The target is an archaeal cupin domain-containing protein.

Target sequence: MSHPKFIEKPWGHEEVLYETSDFIVLRMFIKRGEETSLHKHLNRDEYFIIVRGKGLLFLGKRKTPIKRGKMIHIRKGQEHLWIADEDLEIIEVTTPPLNDLVRIEDKYGRVKKSETNE

Starting nanobody, numbered sequentially along the chain: EVQLVESGGGLVQAGGSLRLSCAASGFTVSKNLMTWYRQAPGKEREWVAAITVRGTLLYADSVKGRFTISRDNSKNTVYLQMNSLKPEDTAVYYCNVHYPGRSYSAKEYWGQGTQVTVSS

The predicted pose of the binder on its target:
């Protein structure tokens, strides 16, 4: 499996740290003052550990504060959006493939084109 | 001094509409995450809609397609347009901001709330 090691995003980037056929470990970085799209994944759960920074996560019925040491599980199909109050660094563990993202709202104009990885 | 004043609530029949307003003072709405919450009797307070600094609109699943959040920066006011109202929407509706700063750990400010009652 050959996902790009480094994936640029309008809000920061993702780096593939480790990849097997069963799971992928990524480092997410969201620049202070930025936010991700509102999106969901059709086929995969995600597990996150907040390494550094503070922010908010919108997930389902919850607006959840996030800070260093927070652990979060997002189930497939759950819409979510991250907001970075400080530079936000997150370790993510998920399963391949990464191309199952559906964007619902996106301030960077990506919703009405083709599907893209986030 | 940070203040949030909600208005526009009332009694409405199912299928009707209401527009809530949240007039803010002491901070600028366009520079802060603004959130509408609601609380029905015996239930926990839940977020309903939000507008981010970047202008992203967020909605709880229960209100998608029926509610629209917006802001008027010249009036420092946030709105919640509620259409196709159901009895399940009956609650006190609150406006919320984290200030100063943007962190959830910053102080939260709430308005006094405005009652919305939807009769069948």
């Amino acid at each position: 499996m050959s996902h790009p090691k480094f994936i640029e995003k309008p809000w920061g980037h993702e780096e593939v740290l480790y990849e097997t056929s069963d799971f992928i470990v990524l480092r997410m970085f969201i620049k202070r003052g930025e936010e991700t799209s509102l999106h969901k994944h059709l086929n995969r759960d995600e597990y996150f550990i907040i390494v550094r920074g503070k922010g908010l996560l919108f997930l389902g019925k919850r607006k959840t504060p996030i800070k260093r040491g927070k652990m979060i599980h997002i189930r497939k199909g759950q819409e979510h959006l991250w907001i970075a109050d400080e530079d936000l660094e997150i370790i993510e563990v998920t399963t391949p493939p990464l191309n199952d993202l559906v964007r619902i709202e996106d301030k960077y104009g990506r919703v009405k084109k083709s599907e893209t990885n986030e | 001094e940070v203040q949030l004043v909600e208005s526009g609530g009332g009694l409405v029949q199912a299928g009707g509409s209401l527009r809530l307003s949240c007039a803010a003072s002491g901070f600028t709405v366009s520079k802060n995450l603004m959130t509408w919450y609601r609380q029905a009797p015996g239930k926990e307070r839940e977020w309903v809609a939000a507008i981010t600094v970047r202008g992203t609109l967020l909605y709880a699943d229960s209100v998608k397609g029926r509610f629209t959040i917006s802001r008027d920066n010249s009036k420092n006011t946030v709105y919640l347009q509620m259409n196709s109202l159901k009895p399940e929407d009956t609650a006190v509706y609150y406006c919320n901001v984290h200030y100063p700063g943007r962190s959830y750990s910053a102080k939260e400010y709430w308005g006094q709330g405005t009652q919305v009652t939807v009769s069948s």

All structures and binding outcomes here are computed predictions, and none has been measured in an experiment.

What happens when the binder changes from N to R at position 96 and from S to T at position 103, both in CDR3?

Result: The modelled interaction gets much weaker, and the starting sequence remains the working design. N96 hydrogen-bonds to target K63, while S103 rests against target D85 and bonds to it through the backbone. The variant has no reliable binding pose. Arginine would bring a positive charge up to a lysine, a plausible source of trouble, but the two replacements cannot be judged separately.

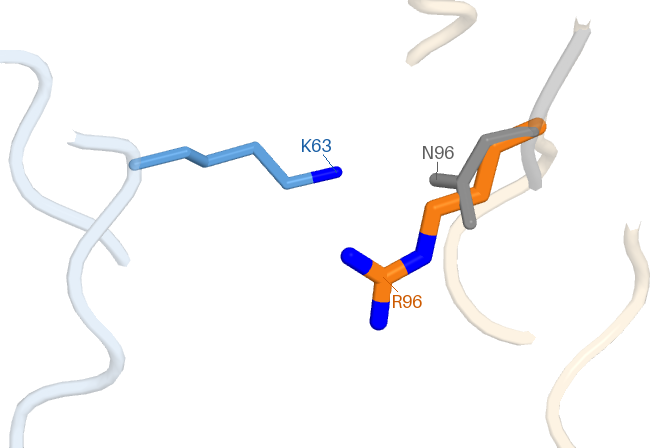
N to R at position 96 near target K63, with the variant laid onto the earlier pose, the old side chain gray, the new one orange and the target's residues blue. Dashes in these pictures mark polar contacts in a single prediction; a bond that most other predictions lack is treated as absent in the text.

How does the design respond to L to A at position 58, in CDR2?

Result: The modelled interface deteriorates sharply, so leucine stays. L58 lies against a hydrophobic patch formed by target L38, F58 and L81. With alanine, the binder cannot be placed with confidence. A lone methyl group probably falls short of the patch and leaves it poorly covered.

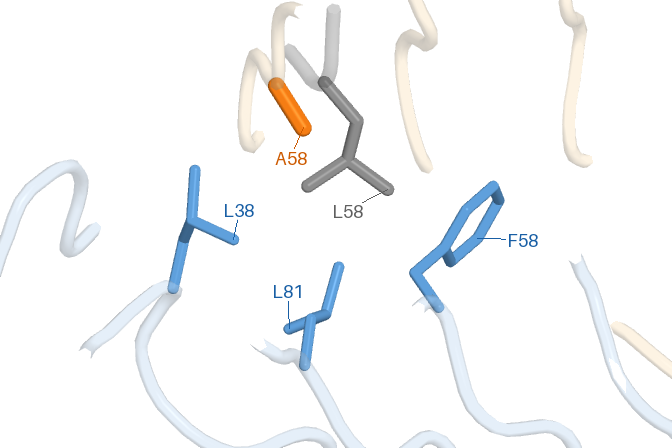
L to A at position 58, with target L38, F58 and L81.

What does T to A at position 52, also in CDR2, do?

Result: The modelled interaction becomes far weaker, and the replacement is dropped. T52 both hydrogen-bonds to target E35 and fits against it, whereas the alanine variant finds no convincing pose. Alanine lacks the hydroxyl that can donate to a carboxylate, and it also has less bulk, so either loss could matter.

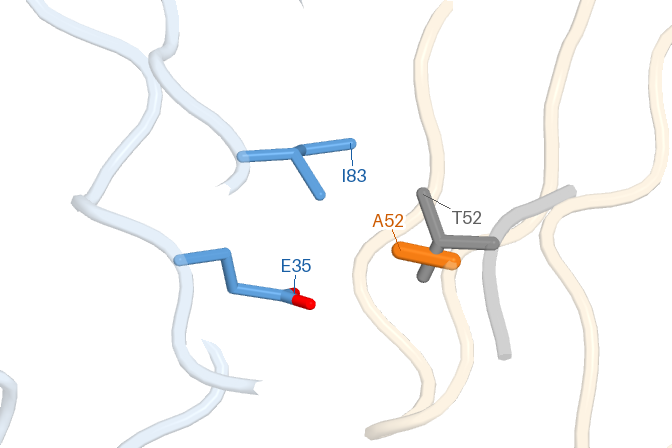
T to A at position 52, with target E35 and I83.

What follows from P to R at position 100, in CDR3?

Result: The modelled interface improves, and this becomes the working design. Proline has no lasting contact with the target. Arginine reaches target D85 and R32, although it sits close to the like charge of R32. The pose shifts: binder H98 now touches target L56 and D85 and hydrogen-bonds to D85, while binder Y104 leaves target P65. The benefit may come from the longer side chain, from freeing the loop of proline's rigidity, or from both.

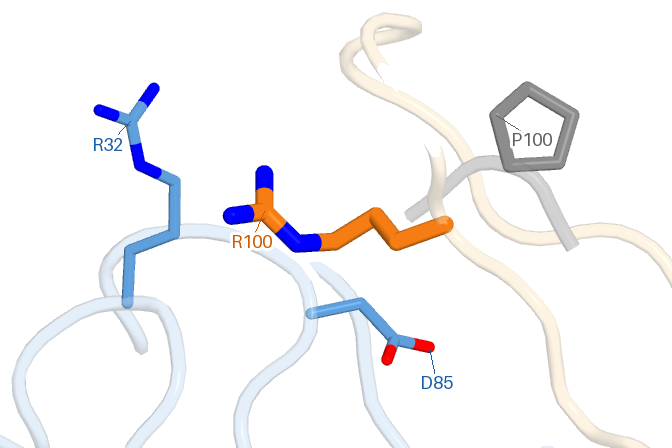
P to R at position 100 beside target R32 and D85, with the old binder laid onto the new pose.

How does CDR2 take R to L at position 54 together with L to F at position 58?

Result: A much weaker modelled interaction leaves the working design unchanged. R54 lies along target E35, with hydrogen bonds involving the backbone of each, and binder L58 covers target L38 and F58. No dependable pose emerges for the variant. Leucine removes a positive charge beside an acidic stretch, and phenylalanine may be too bulky for the hydrophobic patch; either could be responsible.

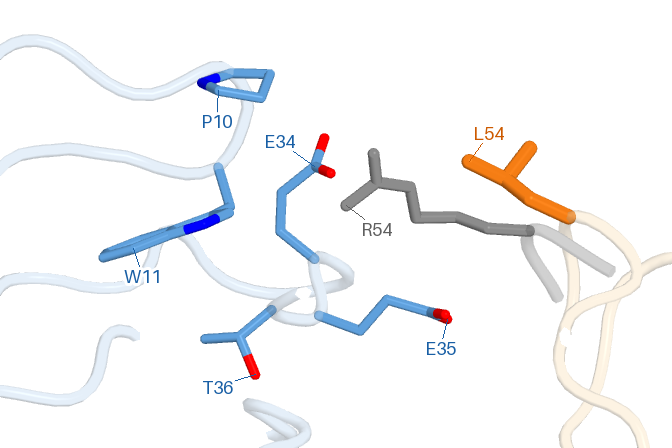
R to L at position 54, laid onto the earlier pose, with target P10, W11, E34, E35 and T36.

What about T to L at position 52 with R to Y at position 54?

Result: The modelled interface deteriorates severely, and neither replacement is kept. Binder T52 and R54 both hold target E35, and without them the binder's placement is uncertain. Leucine cannot form a side-chain hydrogen bond, and tyrosine offers no positive charge, so the pair seems poorly suited to this acidic site.

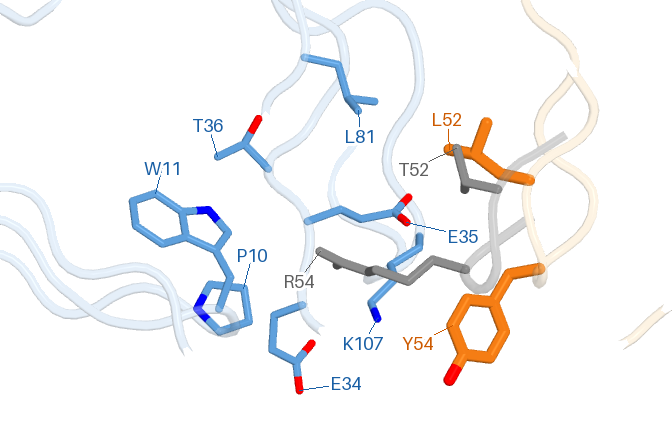
T to L at position 52 and R to Y at position 54, with target residues including W11, E34, E35 and L81.

What is the effect of H to Q at position 98, in CDR3?

Result: The modelled interaction gets weaker, so histidine is retained. H98 spans target L56 and D85 and hydrogen-bonds to the latter. Glutamine keeps only the L56 contact. As the pose shifts, binder N96 loses its bond to target K63, and new contacts from binder W47 to K63 and from the binder A106 backbone to D85 evidently do not compensate. The flat histidine ring may serve a hydrophobic and an acidic neighbour together better than a flexible amide can.

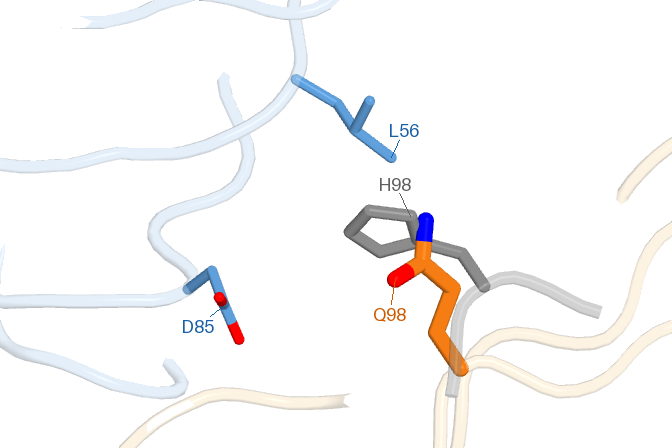
H to Q at position 98, with target L56 and D85.

What comes of N to H at position 32, in CDR1?

Result: The modelled interaction gets stronger, and H32 joins the working design. Neither asparagine nor histidine makes a sustained contact with the target. Elsewhere, binder D61 comes against target K61 and binder Y104 moves off target E86. These contacts do not clearly explain the gain, which may be indirect.

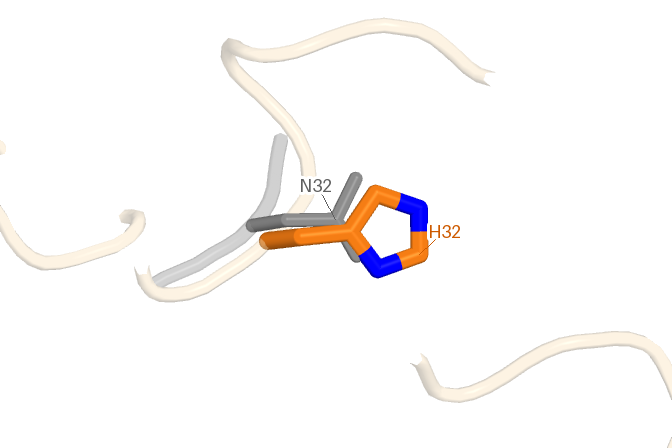
N to H at position 32, with no target residue close enough to be drawn.

What happens with G to K at position 55 and T to R at position 56, in CDR2?

Result: The modelled interface deteriorates greatly, and the pair is discarded. G55 has no steady partner, while T56 rests on target L81. The variant yields no trustworthy pose. Glycine may be needed for the turn of the loop, or a long charged arginine may fit badly beside L81; this step cannot tell which.

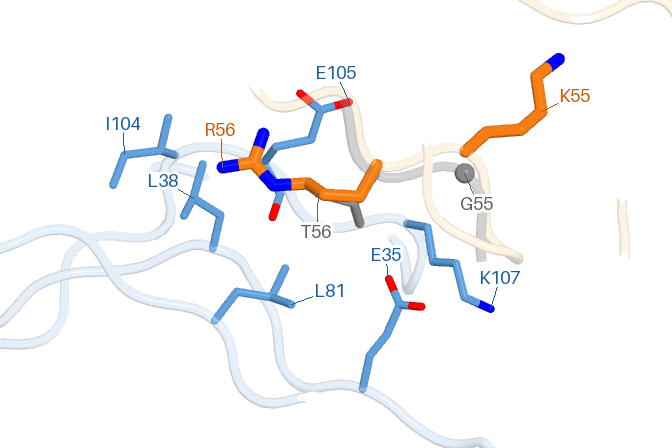
G to K at position 55 and T to R at position 56, laid onto the earlier pose, with target residues including E35, L81, E105 and K107.

How does L to M at position 33, in CDR1, fare alongside L to F at position 58?

Result: The modelled interaction is far weaker, and both leucines stay. Binder L33 contacts target F58 and I83, and binder L58 contacts target L38 and F58, so they flank the same aromatic ring. Both replacements are hydrophobic, yet no reliable pose remains, which suggests that shape matters here. Phenylalanine at 58 has now appeared in both this pair and an earlier unfavorable one, making it a suspect, though it has not been tested alone.

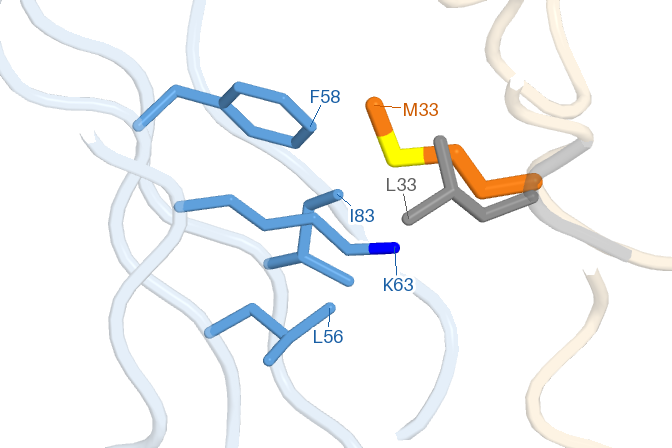
L to M at position 33, laid onto the earlier pose, with target L56, F58, K63 and I83.

What do G to L at position 101 and Y to G at position 104 do to CDR3?

Result: The modelled interface improves, and both replacements are carried forward. G101 and Y104 only graze target R32. Afterwards the backbones of binder L101 and R102 hydrogen-bond to R32, while G104 brushes target R32, D85 and E86. Binder R100 is no longer close to the charge of R32, and binder L58 regains target L81, although binder D61 leaves target K61. Since the new bonds use the backbone, a better loop shape is a likely explanation, but neither replacement can take the credit alone.

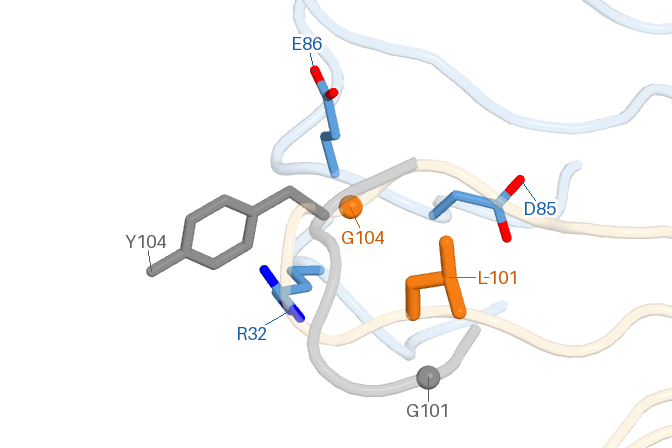
G to L at position 101 and Y to G at position 104, with target R32, D85 and E86.

What changes with R to N at position 100?

Result: The modelled interaction gets weaker, so arginine remains. In the working design, R100 lies against target D85 and forms a salt bridge with it. Asparagine offers only a neutral hydrogen bond, and binder L58 also loses touch with target L81. Taken with the earlier proline, this suggests that the position benefits from arginine's reach and positive charge.

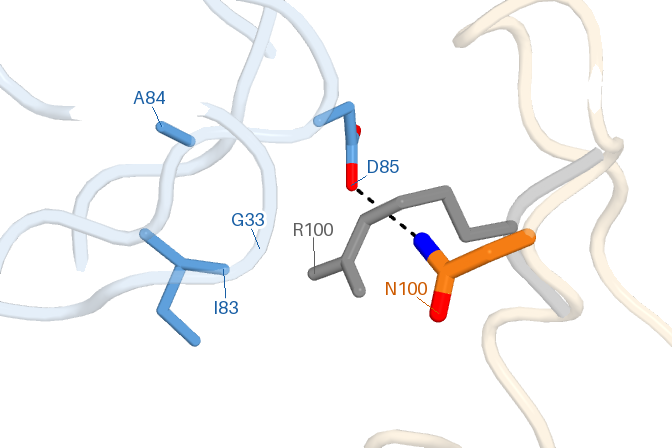
R to N at position 100, with target G33, I83, A84 and D85.

How does the interface respond to N to W at position 96?

Result: The modelled interface deteriorates, and the working design keeps asparagine. Tryptophan presses against target K63 instead of hydrogen-bonding to it. Binder Y37 also comes against K63, but binder T35 loses its bond to that lysine and binder L58 loses target L81. The lysine appears to prefer small polar partners, whose arrangement a large ring may disturb.

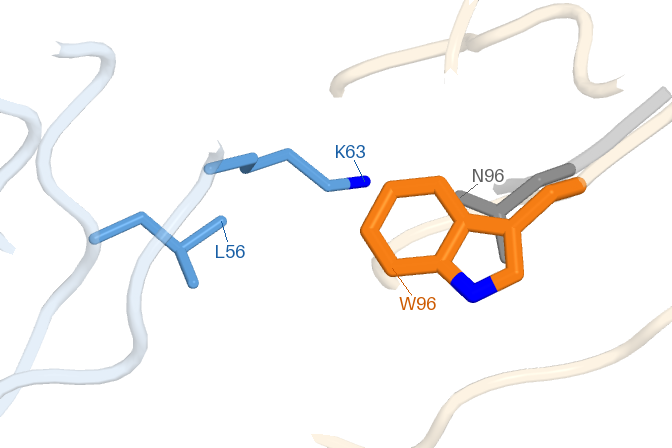
N to W at position 96, with target L56 and K63.

What does R to K at position 54 do?

Result: The modelled interaction is essentially unchanged, and the replacement is not adopted. Lysine preserves the salt bridge with target E34, as well as the backbone hydrogen bond and close contact with target E35. Either long, positively charged side chain seems able to do this job.

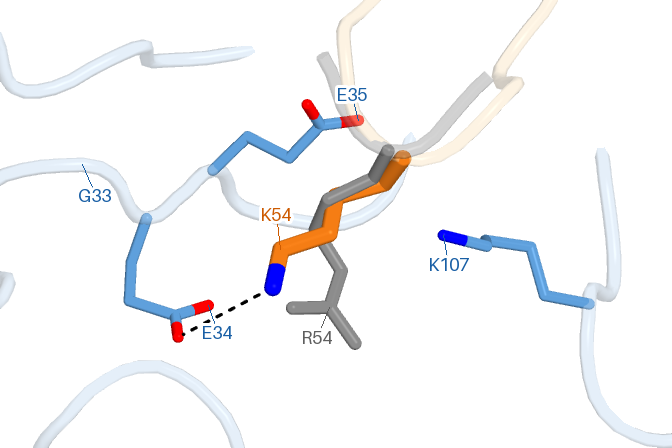
R to K at position 54, with target G33, E34, E35 and K107.

And S to D at position 103?

Result: The modelled interface holds about level, so serine stays. S103 now only skims target R32, and aspartate makes similarly faint contact with target R32 and E86. No salt bridge forms, probably because this position lies at the fringe of the interface.

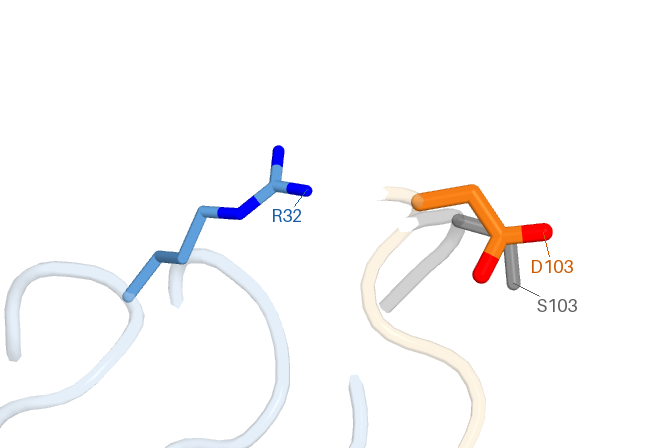
S to D at position 103, with target R32.

What follows from L to N at position 101?

Result: There is little change in the modelled interaction, and leucine is retained. The backbone bond from L101 to target R32 disappears, and asparagine has no consistent target contact. Neither that particular bond nor a hydrophobic side chain here appears essential.

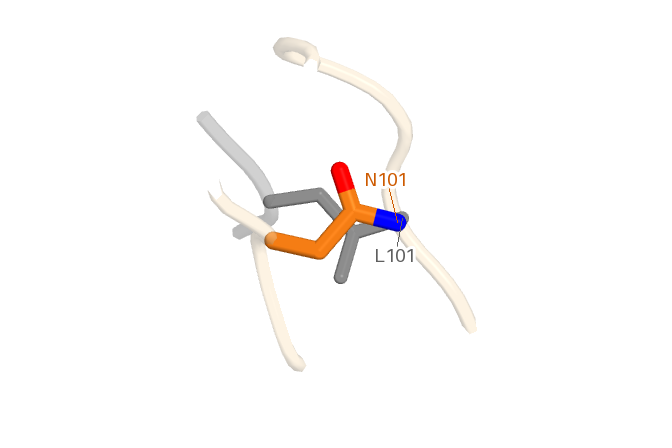
L to N at position 101, with no target residue close enough to be drawn.

What happens with L to K at position 33 and T to V at position 35?

Result: The modelled interaction gets drastically weaker, and neither replacement goes forward. L33 sits on target F58 and I83, and T35 hydrogen-bonds to target K63. The variant cannot be positioned reliably. Lysine would put a charge on a hydrophobic surface, while valine keeps threonine's shape but lacks its hydroxyl. Both are plausible costs, and their shares are unknown.

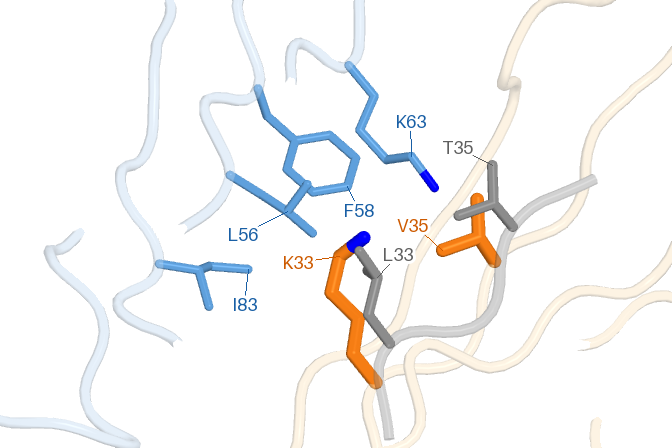
L to K at position 33 and T to V at position 35, with target L56, F58, K63 and I83.

How do R to K at position 54 and S to D at position 103 behave together?

Result: The modelled interface stays about the same, as does the choice of working design. K54 keeps the salt bridge to target E34 and lies against target E34 and E35, though the backbone bond to E35 is absent. D103 again only grazes target R32 and E86. Combining these individually neutral replacements reveals no added benefit.

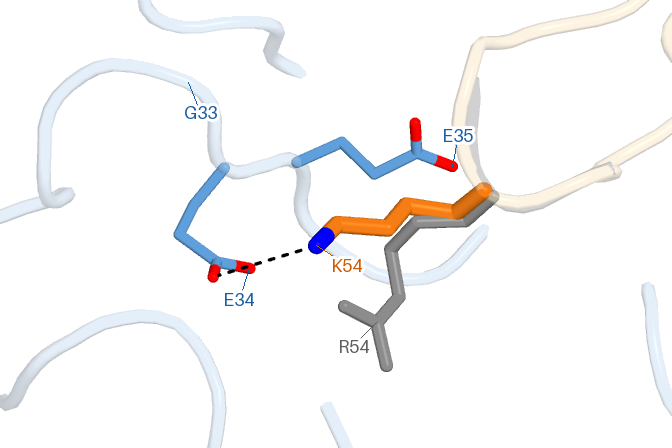
R to K at position 54, with target G33, E34 and E35.

What comes of T to S at position 52 with V to I at position 53, in CDR2?

Result: The modelled interface deteriorates markedly, and the pair is set aside. Serine keeps the hydrogen bond to target E35 but loses threonine's snug contact with it. Isoleucine, like valine, scarcely reaches E35. The pose shifts, and binder R54 loses its backbone bond to E35. Threonine's methyl group may help seat the loop, which would fit the alanine result, but the larger residue at 53 could also be responsible.

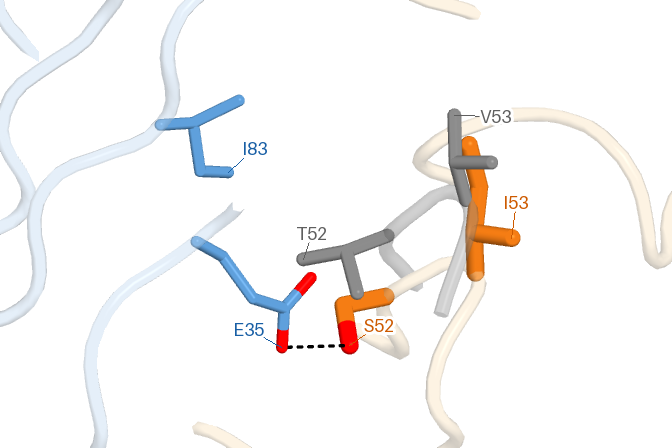
T to S at position 52 and V to I at position 53, with target E35 and I83.

The best design overall carries N to H at position 32, P to R at position 100, G to L at position 101 and Y to G at position 104. Its modelled interaction is much stronger than that of the starting nanobody, and its interface is predicted with confidence.

Final sequence: EVQLVESGGGLVQAGGSLRLSCAASGFTVSKHLMTWYRQAPGKEREWVAAITVRGTLLYADSVKGRFTISRDNSKNTVYLQMNSLKPEDTAVYYCNVHYRLRSGSAKEYWGQGTQVTVSS

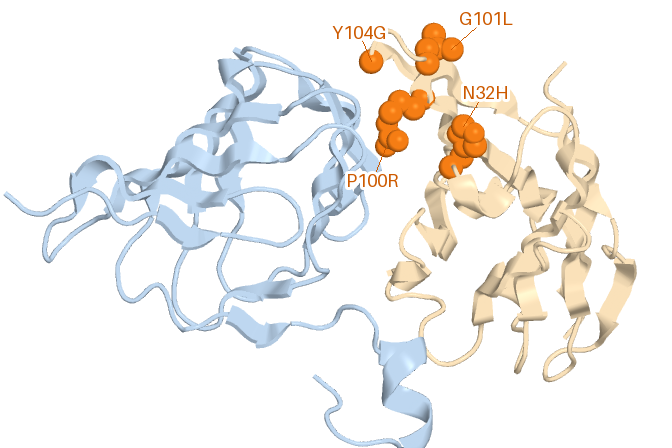
The whole final complex, with the target pale blue, the binder pale orange and the side chains that differ from the start shown as orange spheres.

What does this target want from a binder?

The predictions favor a closely fitted hydrophobic core around target F58. Binder L33 and L58 flank it and extend to target I83, L38 and L81, with binder W47 and A50 also contacting the ring. Leucine is the best-supported choice at 33 and 58. Shrinking 58 is strongly disfavored, and the pairs that enlarge it or put a charge at 33 also fare poorly.

Around this core, the predictions favor well-matched polar partners. Target E34 and E35 suit threonine at binder position 52 and arginine or lysine at 54, with binder T56 also bonding to E35. Target K63 takes hydrogen bonds from binder T35, Y37 and N96, and bulk at 96 is best avoided. Target D85 suits histidine at 98 and arginine at 100, both of which do better than the neutral amides tried.

At the edge, the predictions favor the CDR3 loop containing L101 and G104, which presents its backbone to target R32, and histidine at binder position 32 for reasons the contacts leave unclear. Positions 101 and 103 tolerate some variation, whereas even modest-looking replacements in CDR2 at 52 and 53, made together, carry a large predicted cost.